# Reading a nanobody interface with a spider Pre-C2HC domain-containing protein

The surface this nanobody covers centers on a target loop whose polar residues lead into a phenylalanine and a proline. The target is a Pre-C2HC domain-containing protein from Trichonephila clavata, possibly just one domain of it. All structures and binding outcomes here are computed, not measured.

Target: MKQEFDSIPPLSERPLKVVIKGLLASTDINDIKTDLTNQGFPIIKVAQLTQRQSKFPLPLFMVEIRKHVPDAPDIFDLRKCCYLSVTVDWFRKRPGAT

Starting nanobody: QVQLQESGGGLVQAGGSLRLSCAASGSVIRTYNMGWYRQAPGKEREFVAGIYKGGITVYADSVKGRFTISRDNDTVYLQMNSLKPEDTAVYYCAAVSDVYYDDDDDKAYWGQGTQVTVSS

Numbering is sequential along each chain, with no antibody scheme. Initially, binder N33, F47, Y52 and V96 surround target F56, while CDR3 hydrogen-bonds to target Q51, R52 and Q53. Mutations are always in the binder, and each trial is compared with the baseline, the best design so far.

## Trial 1: N33V and S97H

Q: What do N33V in CDR1 and S97H in CDR3 do?

A: Computed binding goes down. In the baseline, binder N33 rests against target F56, and the S97 backbone hydrogen-bonds to target Q51. Branching or added bulk might disturb these contacts, but the variant has no reliable placement to show how.

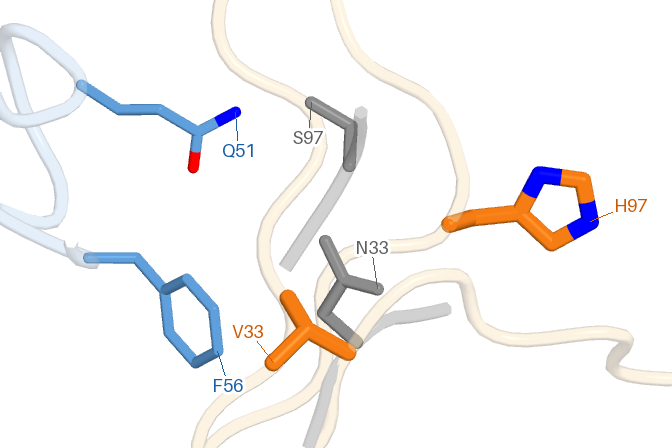
N33V and S97H overlaid on the earlier pose near target Q51 and F56, with old side chains gray, new ones orange and target residues blue. Each close-up shows one of several predicted models, with close polar atoms joined by dashes; the text follows the consensus of the predictions, so the two can differ.

## Trial 2: G50M and Y52A

Q: How do G50M and Y52A in CDR2 fare?

A: They give a poorer predicted binder, with an uncertain pose. Alanine removes the ring that meets target A25 and F56, while methionine adds bulk where glycine grazes target F56. Either could be responsible.

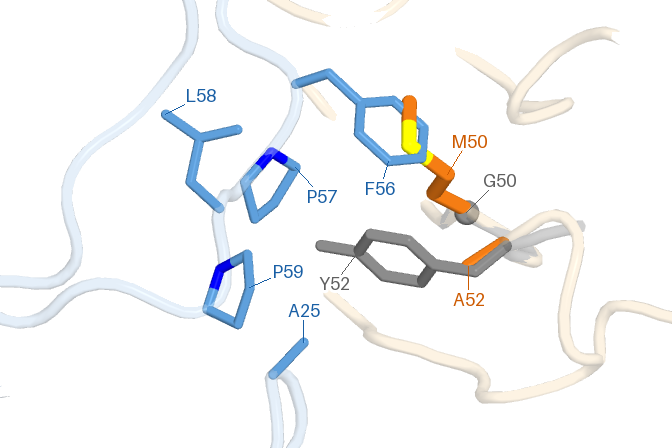
Y52A and G50M overlaid on the earlier pose near target A25, F56 and P57.

## Trial 3: G35Y and V58S

Q: What follows from G35Y in CDR1 with V58S in CDR2?

A: The pair is predicted to weaken binding, and no dependable pose emerges. Serine shrinks the nonpolar surface that binder V58 offers target A25, S26 and P57. Tyrosine may also crowd target F56.

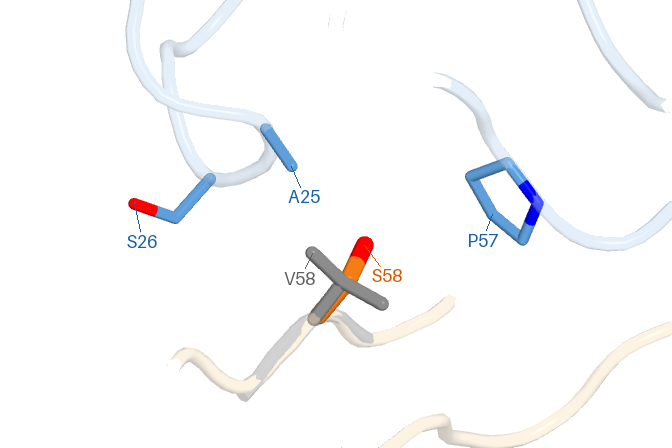
V58S overlaid on the earlier pose near target A25, S26 and P57.

## Trial 4: G35L and S97Q

Q: How does G35L with S97Q compare?

A: It is inferior by the score. Both mutations enlarge small residues, binder G35 beside target F56 and S97 beside target Q51. Crowding is plausible, though the pose is too uncertain to confirm it.

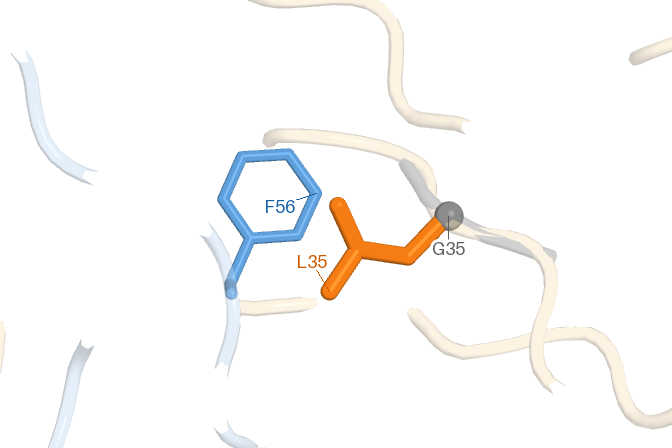
G35L overlaid on the earlier pose near target F56.

## Trial 5: G50N and Y101N

Q: What happens with G50N and the CDR3 mutation Y101N?

A: Computed binding drops. Binder G50 only brushes target F56, as Y101 does target K21 and R94, and the variant cannot be placed with confidence. These light contacts explain little, although position 50 may lack room.

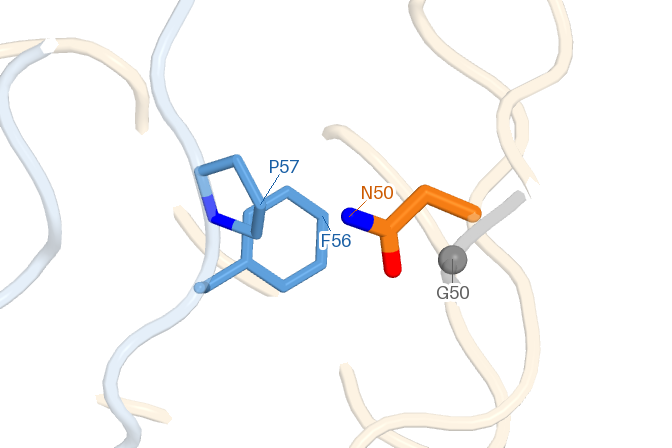
G50N near target F56 and P57.

## Trial 6: Y52V

Q: What does Y52V do alone?

A: Predicted binding is about the same, so the baseline stays. Valine hardly reaches target A25 and F56 and loses tyrosine's hydrogen bond to the target P57 backbone. Binder V96 gains contact with target Q51, while contacts with target S26 and P59 lapse. The hydrogen bond appears dispensable.

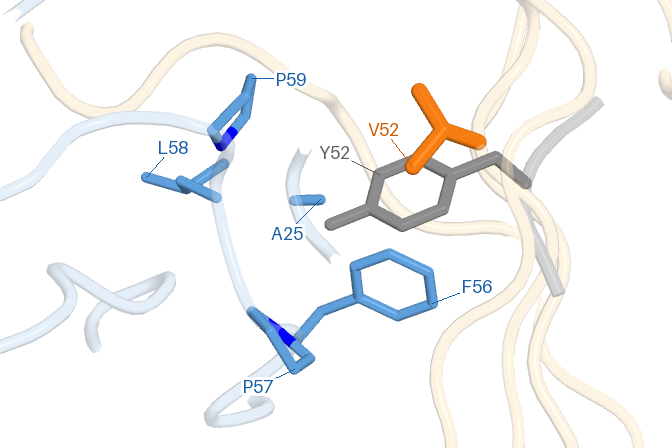
Y52V near target A25, F56 and P57.

## Trial 7: T57K and V96T

Q: How do T57K in CDR2 and V96T in CDR3 perform?

A: The variant is a poorer predicted binder and lacks a trustworthy pose. Binder V96 lies against target S54 and F56, where threonine's hydroxyl may suit the ring less than a methyl does. Lysine replaces a residue that skims target S26 and could also contribute.

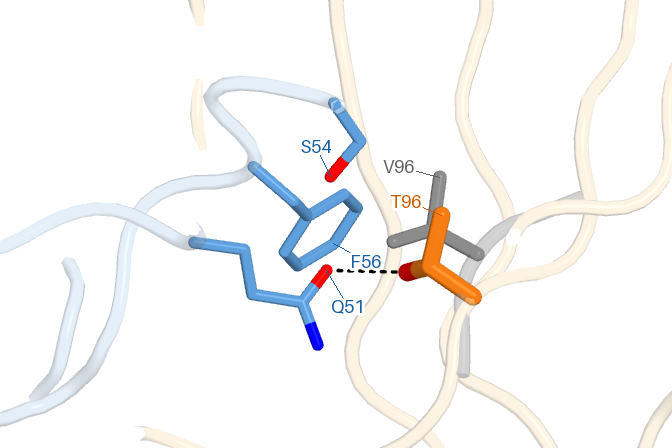
V96T near target Q51, S54 and F56.

## Trial 8: Y52F

Q: What is the effect of Y52F?

A: Computed binding goes up greatly, and this becomes the baseline. Phenylalanine keeps contact with target A25 and F56, gives up the hydrogen bond to P57 and reaches P59. Binder Y101 now meets target V19, L49 and F91, while Y100 leaves target L58 and P59 and binder V58 leaves target S26. Since valine brings no gain, a ring without a hydroxyl seems to suit this nonpolar spot, though the CDR3 shift may also matter.

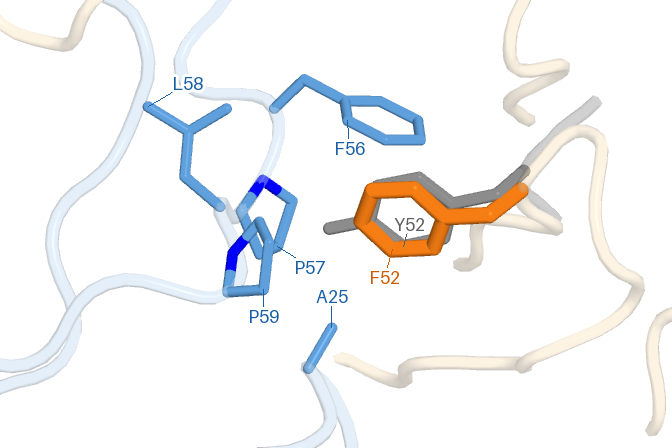
Y52F near target A25, F56, P57 and P59.

## Trial 9: G35L

Q: How does G35L fare by itself?

A: It is predicted to weaken binding severely, leaving no credible pose. Glycine's faint contact with target F56 may conceal its real job, which is probably to leave space for that ring.

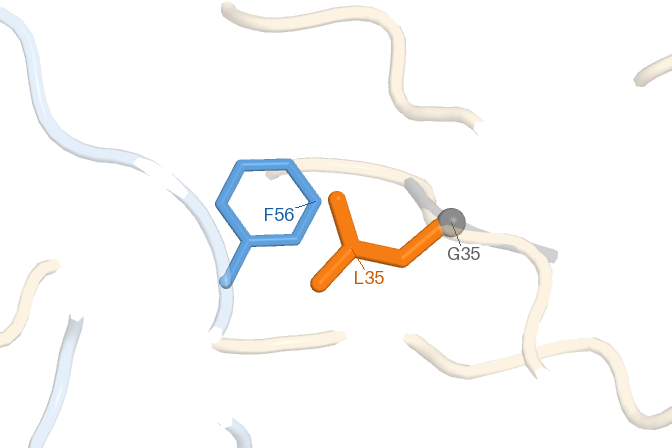
G35L overlaid on the earlier pose near target F56.

## Trial 10: V99G and D102Y

Q: What do V99G and D102Y in CDR3 do?

A: The result is superior by the score, and both carry forward. Binder position 102 trades contact with target R94 for V19, L49, F91 and R92, and hydrogen-bonds to the R92 backbone. Binder Y101 withdraws from target V19 and R92, and G99 loosens contact with target Q51. Tyrosine plausibly suits this largely hydrophobic patch, but the two mutations are not separated here.

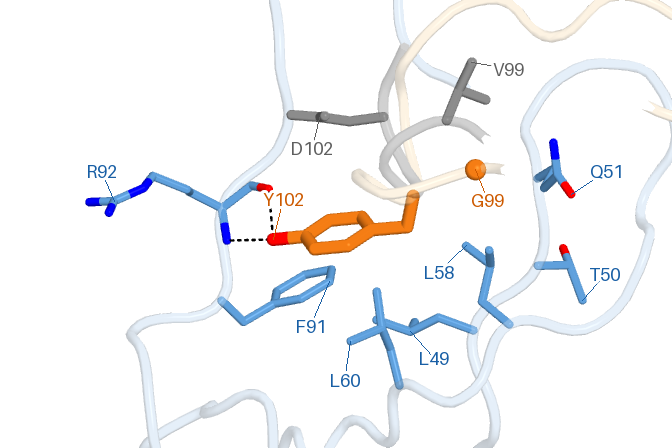
D102Y and V99G near target L49, Q51, F91 and R92.

## Trial 11: D106E

Q: What comes of D106E in CDR3?

A: Computed binding is essentially unchanged, and the baseline keeps aspartate. Glutamate preserves hydrogen bonds to the target Q53 backbone and to S54, losing the one to the R52 backbone but resting against S54. The loop seems to accept a carboxylate at either length.

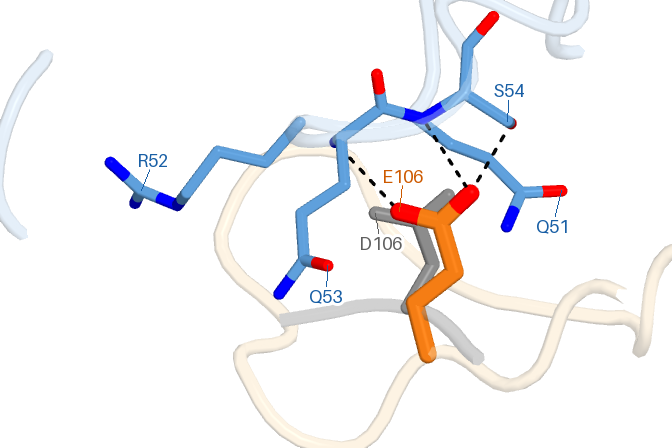
D106E near target Q51, R52, Q53 and S54.

## Trial 12: Y101T

Q: How does Y101T compare?

A: It is a poorer predicted binder. Tyrosine grazes target L58, R92 and R94, and threonine only R94. Binder Y102 also loses its side-on contact with target R92, and D106 its hydrogen bond to the target S54 backbone, so the cost may be indirect.

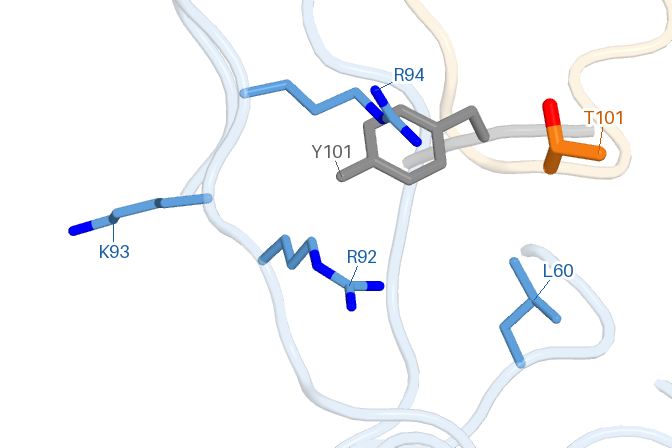
Y101T near target R92, K93 and R94.

## Trial 13: S97G and G99E

Q: What happens with S97G and G99E?

A: Computed binding goes down. Binder G97 retains the backbone hydrogen bond to target Q51, E99 finds no lasting partner, and D103 gains contacts with target K93 and R94. The contacts do not explain the decline.

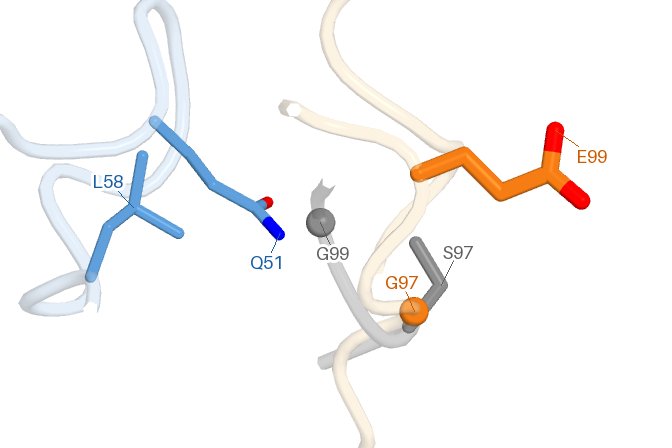
G99E and S97G near target Q51 and L58.

## Trial 14: F52Y and Y102W

Q: What results from F52Y with Y102W?

A: The pair is inferior by the score. Binder Y52 regains its hydrogen bond to the target P57 backbone. W102 leaves target V19, L49 and F91 to lie along R92 through P95, perhaps because it fits the patch poorly. Trial 8 suggests that the restored hydroxyl could cost something too.

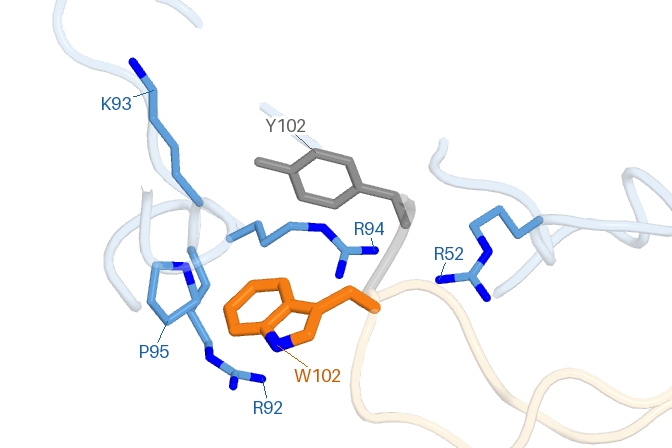
Y102W near target R92 through P95, with the old binder overlaid on the new pose.

## Trial 15: Y101D and K107F

Q: How do Y101D and K107F in CDR3 fare?

A: They are predicted to strengthen binding, and both join the baseline. Binder D101 only skims target L58 and L60, and position 107 has no persistent target contact before or after. Binder V58 loses target S26. A more negative CDR3 might suit the basic target surface, but contacts do not account for the gain, and neither mutation is isolated.

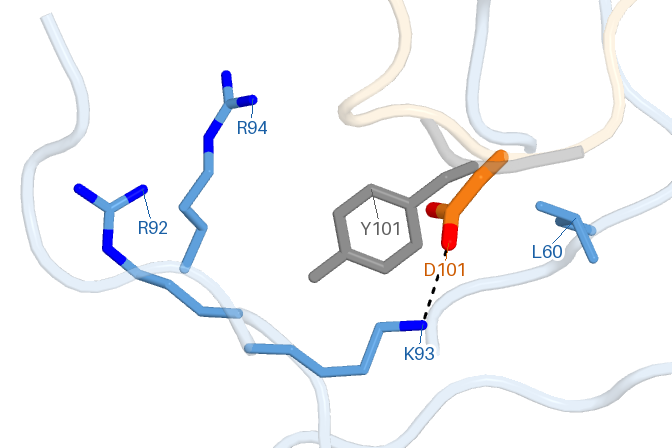
Y101D near target L60, R92 and R94.

## Trial 16: N33W and D106N

Q: What do N33W and D106N do?

A: Computed binding falls steeply, and the pose becomes unreliable. Tryptophan may crowd target F56, which binder N33 touches. Asparagine removes the charge from a residue that hydrogen-bonds along target R52, Q53 and S54. Both could contribute.

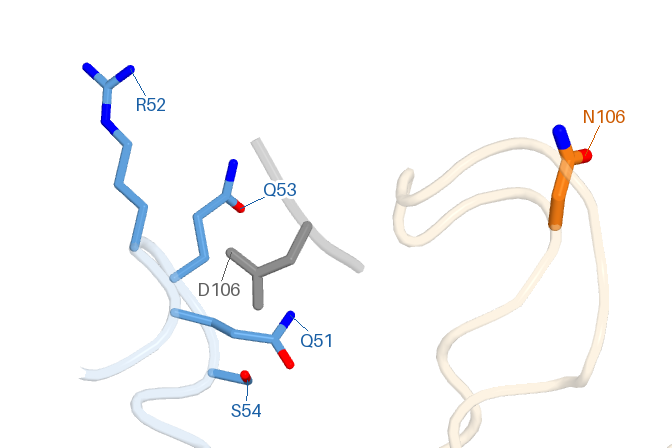
D106N overlaid on the earlier pose near target Q51 through S54.

## Trial 17: G35E and Y102D

Q: How does G35E with Y102D perform?

A: It is a far poorer predicted binder, with no convincing placement. Glutamate brings bulk and charge beside target F56, while aspartate removes the ring covering target V19, L49 and F91. Both put a carboxylate near nonpolar surface.

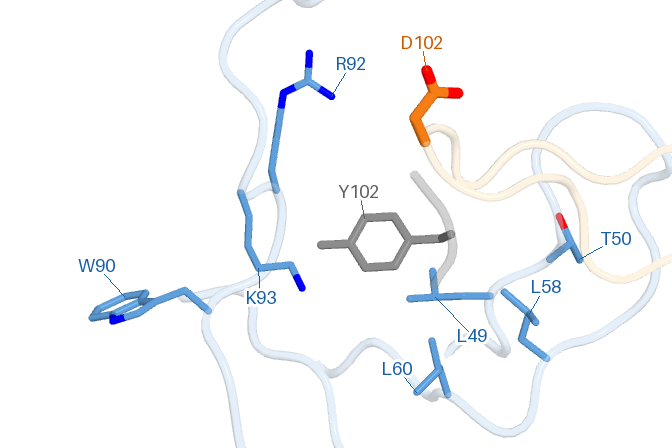
Y102D overlaid on the earlier pose near target L49, W90 and R92.

## Trial 18: Y102D

Q: What does Y102D do alone?

A: It is predicted to weaken binding sharply. Aspartate abandons target V19, L49, F91 and the R92 backbone, merely grazing R94 and A97. Binder D106 loses its hydrogen bonds to target S54, and new contacts with target P59 and L60 do not compensate. This isolates Y102 as important in this baseline.

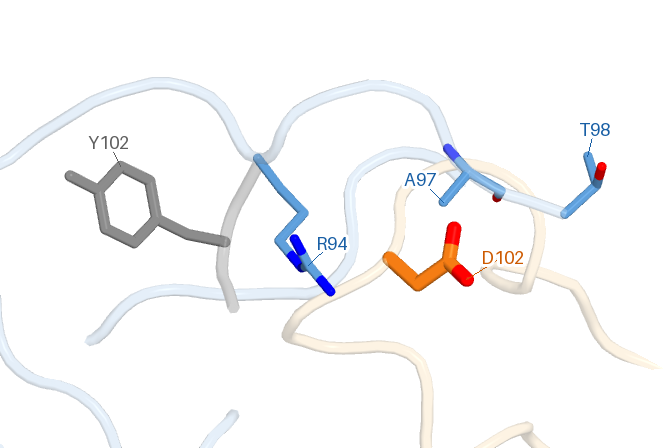
Y102D near target R94, A97 and T98, with the old binder overlaid on the new pose.

## Trial 19: Y102F and D106N

Q: What follows from Y102F with D106N?

A: Computed binding goes down, so the baseline stays. Binder F102 moves from the target V19 patch to L58, without the hydrogen bond to the R92 backbone. N106 loses its hydrogen bonds, and binder D105 its salt bridge with target R52. Tyrosine's hydroxyl and aspartate's charge may each help hold CDR3 in place, but their effects are not separated.

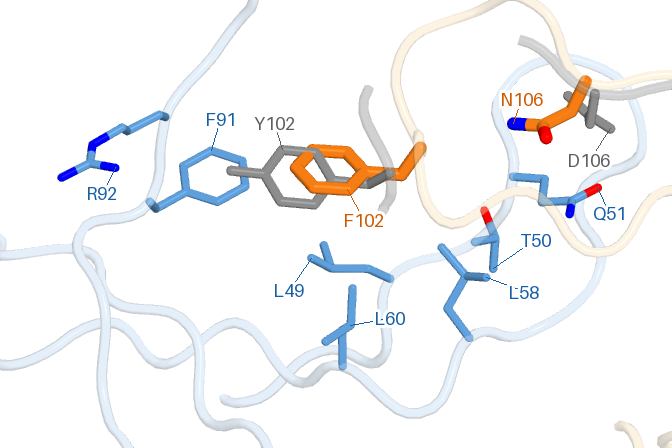
Y102F and D106N near target L49, Q51, L58 and R92.

## The resulting design

The overall best comes from trial 15 and carries Y52F, V99G, Y101D, D102Y and K107F. It is a far better predicted binder than the start, with a confidently modeled interface.

Final nanobody: QVQLQESGGGLVQAGGSLRLSCAASGSVIRTYNMGWYRQAPGKEREFVAGIFKGGITVYADSVKGRFTISRDNDTVYLQMNSLKPEDTAVYYCAAVSDGYDYDDDDFAYWGQGTQVTVSS

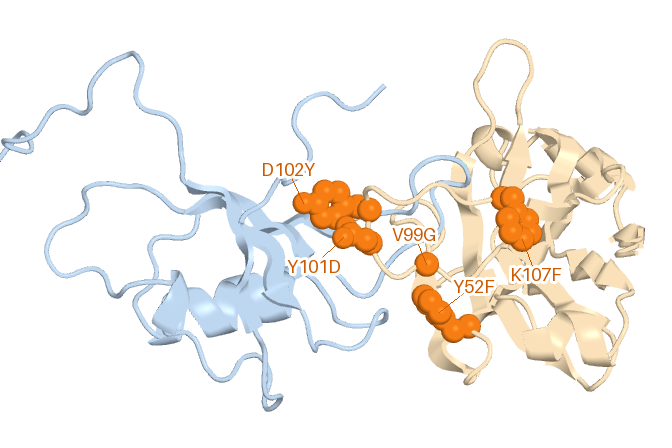
The whole final complex, with the target pale blue, the binder pale orange and side chains that differ from the start as orange spheres.

## What this target wants

The predictions favor a close enclosure of target F56 by binder N33, F47, F52 and V96, with V58 against target A25 and P57. Phenylalanine is the best residue tried at binder position 52. They also favor glycine at binder position 35 and, less certainly, 50, where larger residues appear only in pairs.

In CDR3, they favor Y102, with its ring on target V19, L49 and F91 and a hydrogen bond to the R92 backbone. Binder position 106 does well with either acidic residue facing target Q53 and S54. Supporting polar contacts link binder Y37 to target S54, S97 to Q51, D103 to R94 and D105 to R52.

The clearest things to avoid, by these predictions, are leucine at binder position 35 and aspartate at 102. Threonine at 101 is also disfavored, and, on evidence from paired mutations only, so are added bulk at 33, tryptophan or phenylalanine at 102 and a neutral amide at 106.